Picture the surface that the binder covers: two neighbouring helical stretches of the target, lying side by side, with a greasy groove between them and charged side chains along its edges. The target is a sensor of ECF-type sigma factor from Chitinophagaceae, and this may be one domain of it. Every structure I describe, and every verdict on binding, comes out of a computer prediction; none of it has been measured.

Here is the target: MTEKFTLLLVLLININYICFAQPQQNSKRADSLQVEFLTKELDLTSEESDKLWPVYNNYKNEIRNIRKEDQSDQIVLDEKVLNIRKKYKDDFKAVLGSDERVNKLFVAEKNFMEMLRKELIKRNIKREGT

The binder is an antibody Fv, and this is where it starts: VH: QVQLQESGPGLVAPSQSLSITCTVSGFSLTSYDVNWVRQPPGKGLEWLGMIYSDGDTDYNSALKSRLSISKDNSKSQVFLKMNSLHTDDTARYYCAREWRISMDYWGQGTTLTVSS VL: DIVLTQSPASLSASVGETVTITCRASGNLYFSLAWYQQKQGKSPQLLVYYTDRLADGVPSRFSGSGSGTQYSLKINSLQPDDFGSYYCQHGDFWGITFGGGTKLEIK

Residues are counted straight along each chain as shown. Binder residues carry H: or L: for heavy or light chain; anything without a prefix belongs to the target.

The first stretch offers K28, R29, S32, L33, E36, F37 and K40; the second offers M115, L116, E119, L120 and R123. So there is grease in the middle, mostly positive charge at one end, and acids at E36 and E119. In the starting model, L:F93 sits in the grease, touching L33 and L116. H:D54 pairs with K28, H:E98 with R29, and H:R100 and L:R53 with E36. Each candidate is compared with the incumbent, the best design so far.

The first candidate carries two swaps in the first light-chain loop, L:Y30N + L:S32Y. Its predicted grip on the target is no tighter or looser than before, so the incumbent stays. L:Y30 packs on M115, and so does the asparagine. L:S32 hardly meets L33, while the new tyrosine packs on L33 and M115 and hydrogen-bonds to the backbone of L33. But the pose shifts, and L:Y50 loses its hydrogen bond to F37's backbone. My inference is that the aromatic contact gained is paid for elsewhere.

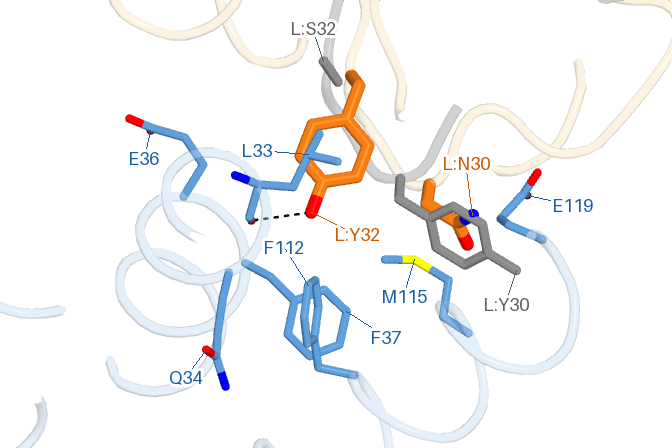
L:Y30N + L:S32Y near L33, F37 and M115, with the old side chains in gray, the new ones in orange and the target's residues in blue. Only one of the repeated predictions is pictured each time, with dashes for its possible hydrogen bonds; the text goes by what most predictions agree on, which may be fewer bonds.

Next comes H:D58N, in the second heavy-chain loop. The way I see it, this swap is a predicted loss for binding, and the incumbent stays. H:D58 only grazes Q25 and N26, and with asparagine the model no longer settles on a placement it trusts. The lost contacts are too thin to explain much. One plausible reason is charge: asparagine is neutral, and this end of the target is rich in lysine and arginine.

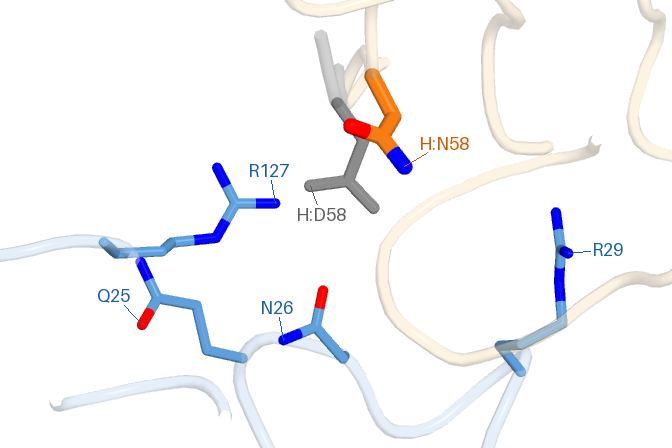
H:D58N, with Q25, N26 and R29 of the target nearby.

Now L:Y50R, in the second light-chain loop. The interface with the target is likely equal to the incumbent's, so nothing is carried forward. The tyrosine packs on E36, F37 and K40 and hydrogen-bonds to F37's backbone. The arginine gives that up for a salt bridge with E36 and packing on T39. Meanwhile L:R53 loses its own salt bridge with E36. Presumably one arginine simply takes over the other's partner.

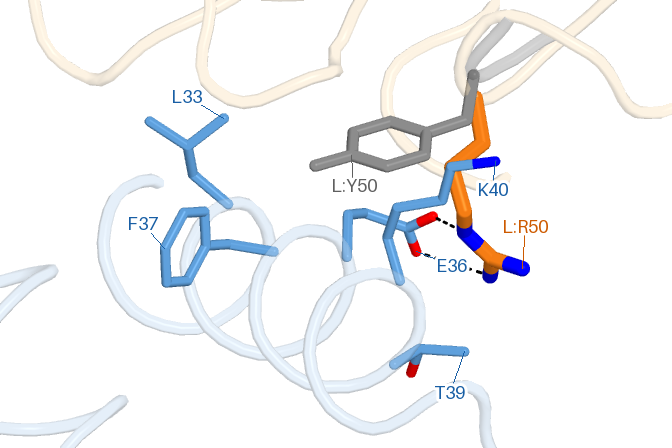
L:Y50R beside E36, F37, T39 and K40.

The next candidate joins H:Y52L + L:F93L, one swap per chain. It is predicted to bind the target no differently, and the incumbent holds its place. H:Y52 packs on Q25 and K28, which the leucine hardly touches. L:F93 packs on A30, L33, L116 and E119; its leucine keeps A30 and L33, adds R29 and drops the other two. L:Y30 and L:W94 both pick up contacts with E119. Leucine is still greasy, which may be why the groove tolerates it here.

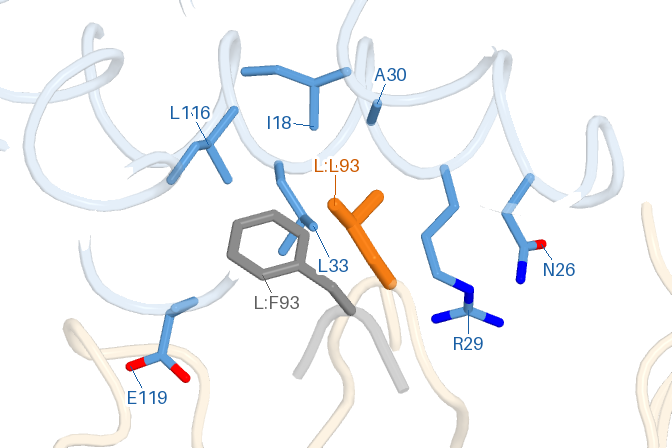
L:F93L near R29, A30, L33, L116 and E119.

Then H:D54Y + L:W94H. There is reason to expect weaker binding from this pair, and the incumbent stays. H:D54 packs on K28 and forms a salt bridge with it; L:W94 packs on L120 and R123. With both changed, the model has no placement it trusts, so the new contacts can't be read. Tyrosine cannot replace aspartate's negative charge opposite K28, which is a likely part of the trouble, but the pair doesn't say which swap matters more.

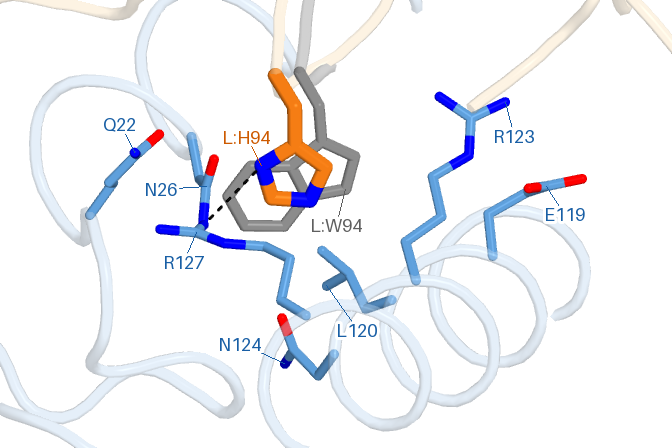
L:W94H, with E119, L120 and R123 of the target around it.

Three swaps together now: H:Y52L + H:I101V + L:Y30H. Under them, the predicted interface becomes neither stronger nor weaker, and the incumbent remains. H:L52 has no lasting contact this time. H:I101, in the third heavy-chain loop, packs on S32 and L33; valine keeps only L33. L:H30 still packs on M115 and adds a hydrogen bond to E119. That polar gain may offset the small losses, though the three can't be separated.

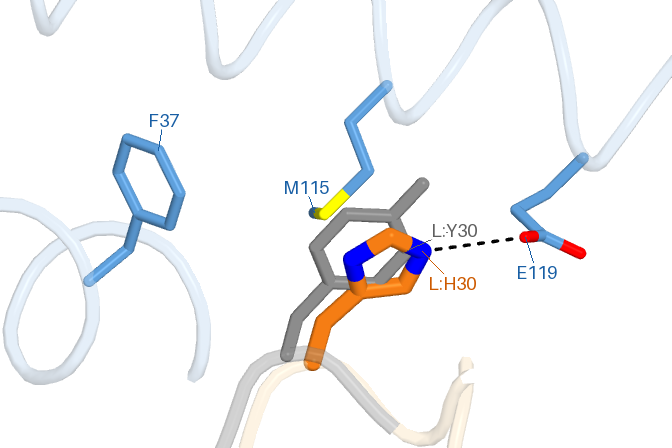
L:Y30H facing F37, M115 and E119.

The next candidate is H:R100I + L:S32T. Its predicted grip is looser than before, and the incumbent stays. H:R100 forms a salt bridge with E36, while L:S32 only brushes L33. The changed design has no placement the model trusts. Isoleucine has no charge to offer E36, which probably hurts, but the threonine came along too, so the blame isn't settled.

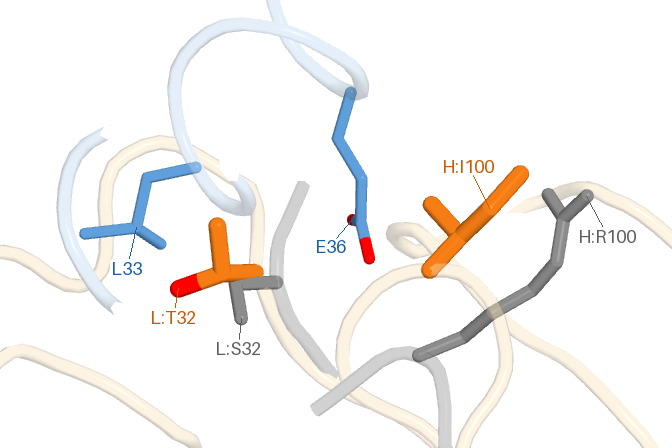
H:R100I and L:S32T near L33 and E36.

Now H:Y52W + L:Y30I + L:Y50R. The way I see it, this trio is a predicted gain for binding, and it becomes the new incumbent. The pose shifts. H:W52 packs on R29 instead of Q25 and K28. L:I30 keeps M115 and adds F37. L:R50 again pairs with E36, while H:R100 gives up its salt bridge there. H:D33 now pairs with R29, and H:D56 and H:D58 both pair with R123. Those added opposite charges may well account for the gain. L:Y50R alone came out level, so it doesn't explain the result by itself; the other two swaps are not separated.

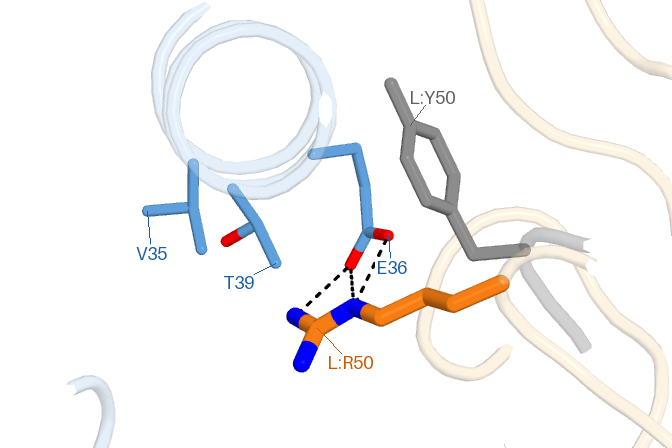
L:Y50R by V35, E36 and T39, with the earlier binder laid onto the new pose.

On that incumbent, the candidate is L:G91A, in the third light-chain loop. Its interface is likely better than the incumbent's, so the alanine is carried forward. Yet neither glycine nor alanine touches the target steadily, and the model even loses H:I101's packing on L33 and L:R50's on E36. The contacts don't explain this one. Alanine is less flexible than glycine, so a steadier loop is possible, but that's a guess.

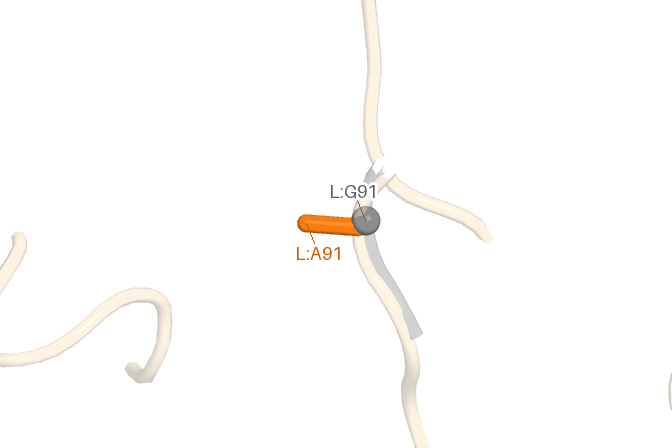
L:G91A in the binder's own loop, with no target residue close enough to draw.

Next, H:I101R + L:R53F + L:D92I. The trio is predicted to bind the target far worse, and the incumbent stays. Before the change, H:I101 packs on E36, L:R53 hydrogen-bonds to L44's backbone, and L:D92 hydrogen-bonds to R29 through its own backbone. Afterwards no placement is trusted. Phenylalanine can't make arginine's side-chain hydrogen bond, which may contribute, but no single swap can be held responsible.

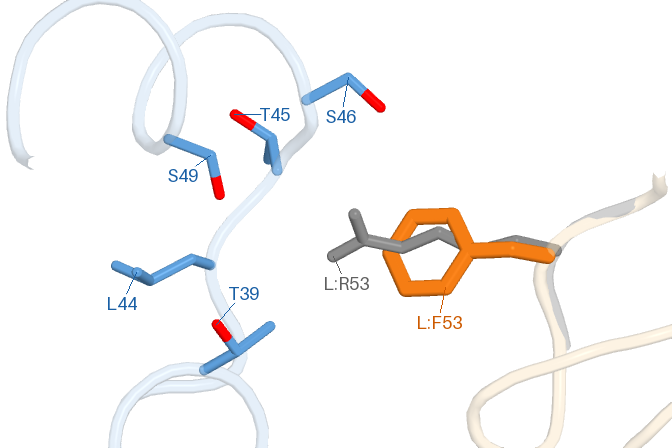
L:R53F near L44, T45 and S46, with the variant laid onto the earlier design's pose.

Now H:D33G + H:S102T. There is reason to expect stronger binding here, and the pair is carried forward as the new incumbent. In the design being changed, neither position has a steady target contact, and neither does after the swaps. The differences lie nearby: H:W52 adds packing on K28, H:D54 hydrogen-bonds to K28's backbone, and H:D56 pairs with R29. Perhaps the loops resettle, but the contacts don't show how, or which swap does it.

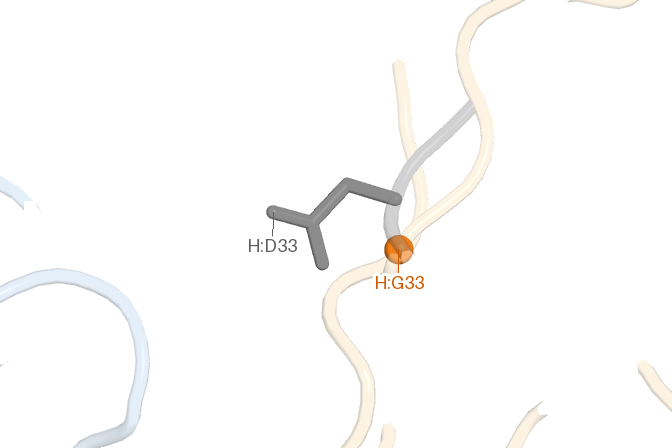
H:D33G in the first heavy-chain loop, with no target residue close enough to draw.

The next candidate is L:W94R. Modelled binding comes out neither stronger nor weaker, and the incumbent stays. The tryptophan packs on R29, E119, L120 and R123 and hydrogen-bonds to E119. The arginine keeps only E119, now with a salt bridge, and sits near the like charge of K126. A new charge pair seems to make up for the lost aromatic packing.

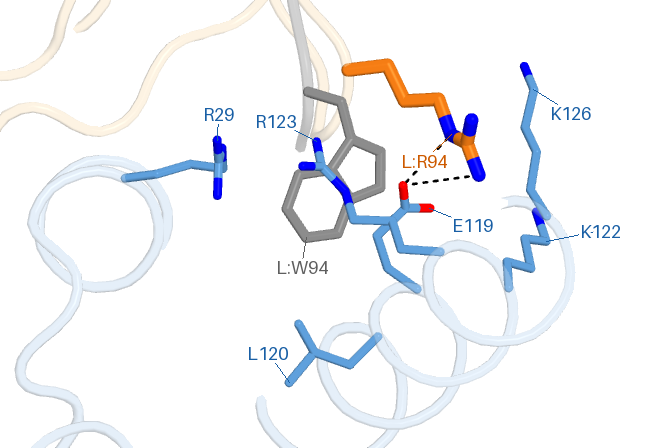
L:W94R among R29, E119, L120, R123 and K126.

Then H:D58N + L:R53N. Its predicted grip is much looser than before, and the incumbent stays. H:D58 now has a salt bridge with R29, and asparagine hardly touches that residue. L:R53 loses its hydrogen bond to L44's backbone. H:D54 and H:D56 let go of their partners as well, while H:I101 gains S32 and L33. Losing the negative charge beside R29 is a likely factor, but the drop belongs to the pair.

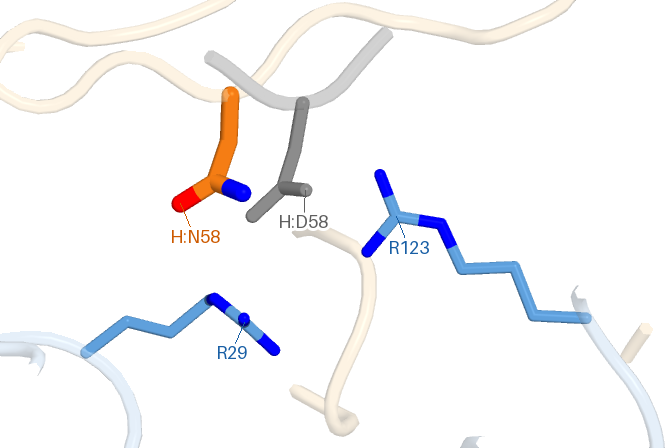
H:D58N near R29 and R123.

Now a single swap, H:D54A. The way I see it, this is a predicted loss for binding, and the incumbent stays. The aspartate packs on K28 and hydrogen-bonds to its backbone; alanine makes no steady contact. H:D56 loses its salt bridge with R29, and L:W94 lets go of R29 and E119. Alanine has neither the charge nor the polar group this spot appears to use.

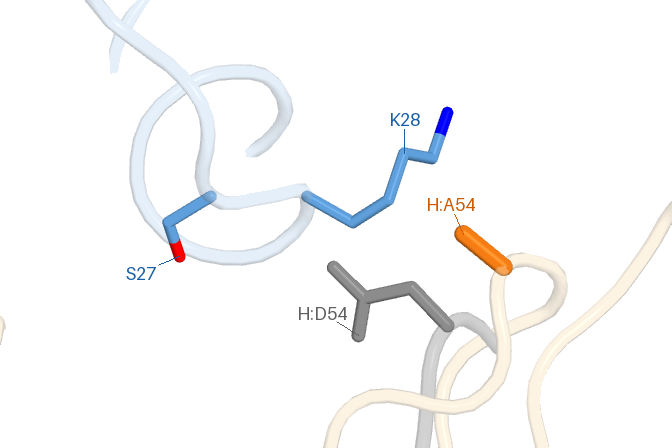
H:D54A beside S27 and K28.

And L:S32I. Its interface is likely worse than the incumbent's, which stays in place. The serine barely meets K40; isoleucine packs on E36, and the pose shifts. H:I101 trades E36 for S32 and L33, while H:D54 and H:D56 lose their bonds to K28 and R29. Greasy isoleucine against charged E36 looks like a poor match.

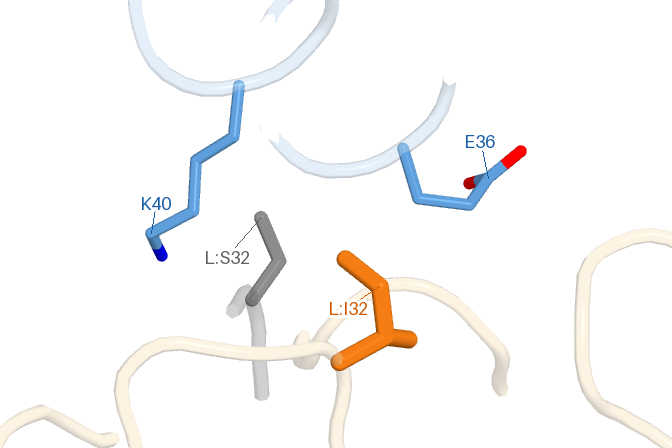
L:S32I near E36 and K40.

That leaves the candidate with H:D33G + H:S102T as the overall best. It carries six swaps from the start, H:D33G, H:Y52W, H:S102T, L:Y30I, L:Y50R and L:G91A, and is predicted to bind far better than the starting design: VH: QVQLQESGPGLVAPSQSLSITCTVSGFSLTSYGVNWVRQPPGKGLEWLGMIWSDGDTDYNSALKSRLSISKDNSKSQVFLKMNSLHTDDTARYYCAREWRITMDYWGQGTTLTVSS VL: DIVLTQSPASLSASVGETVTITCRASGNLIFSLAWYQQKQGKSPQLLVYRTDRLADGVPSRFSGSGSGTQYSLKINSLQPDDFGSYYCQHADFWGITFGGGTKLEIK

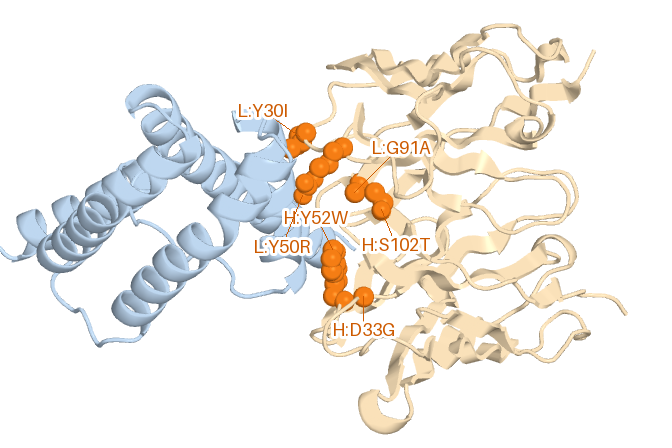
The whole complex, target in pale blue and binder in pale orange, with the side chains that differ from the start shown as orange spheres.

So what does this target want from a binder? At the K28 and R29 end, the predictions favor acids on the second heavy-chain loop. H:D54 should stay: alanine alone costs binding, and tyrosine does no better in a pair. H:D58 should stay too, since asparagine loses alone and in company. H:D56 pairs with R29 in the best model, but it was never varied. At H:52, tryptophan belongs to a winning trio and packs on K28, R29 and S32, while leucine only breaks even in mixed company.

In the groove, the predictions favor grease: L:F93 against L33, F112, M115 and L116, with L:F31 and L:I30 beside it. L:30 is forgiving, as asparagine and histidine also held level in combinations. At L:94, tryptophan and arginine come out about even, both using E119.

Facing E36, arginine at L:50 is a sound choice, level alone and part of a winning trio. L:R53 is best kept for its bond to L44's backbone, though both of its replacements were tested only in company. L:S32 is best left small and polar; isoleucine there is a predicted loss.

What to avoid, then, is stripping negative charge from the loop facing K28 and R29, or pressing a greasy side chain against E36. And leave some room for doubt: L:G91A and H:D33G + H:S102T help in the predictions without touching the target, and the contacts don't tell us why.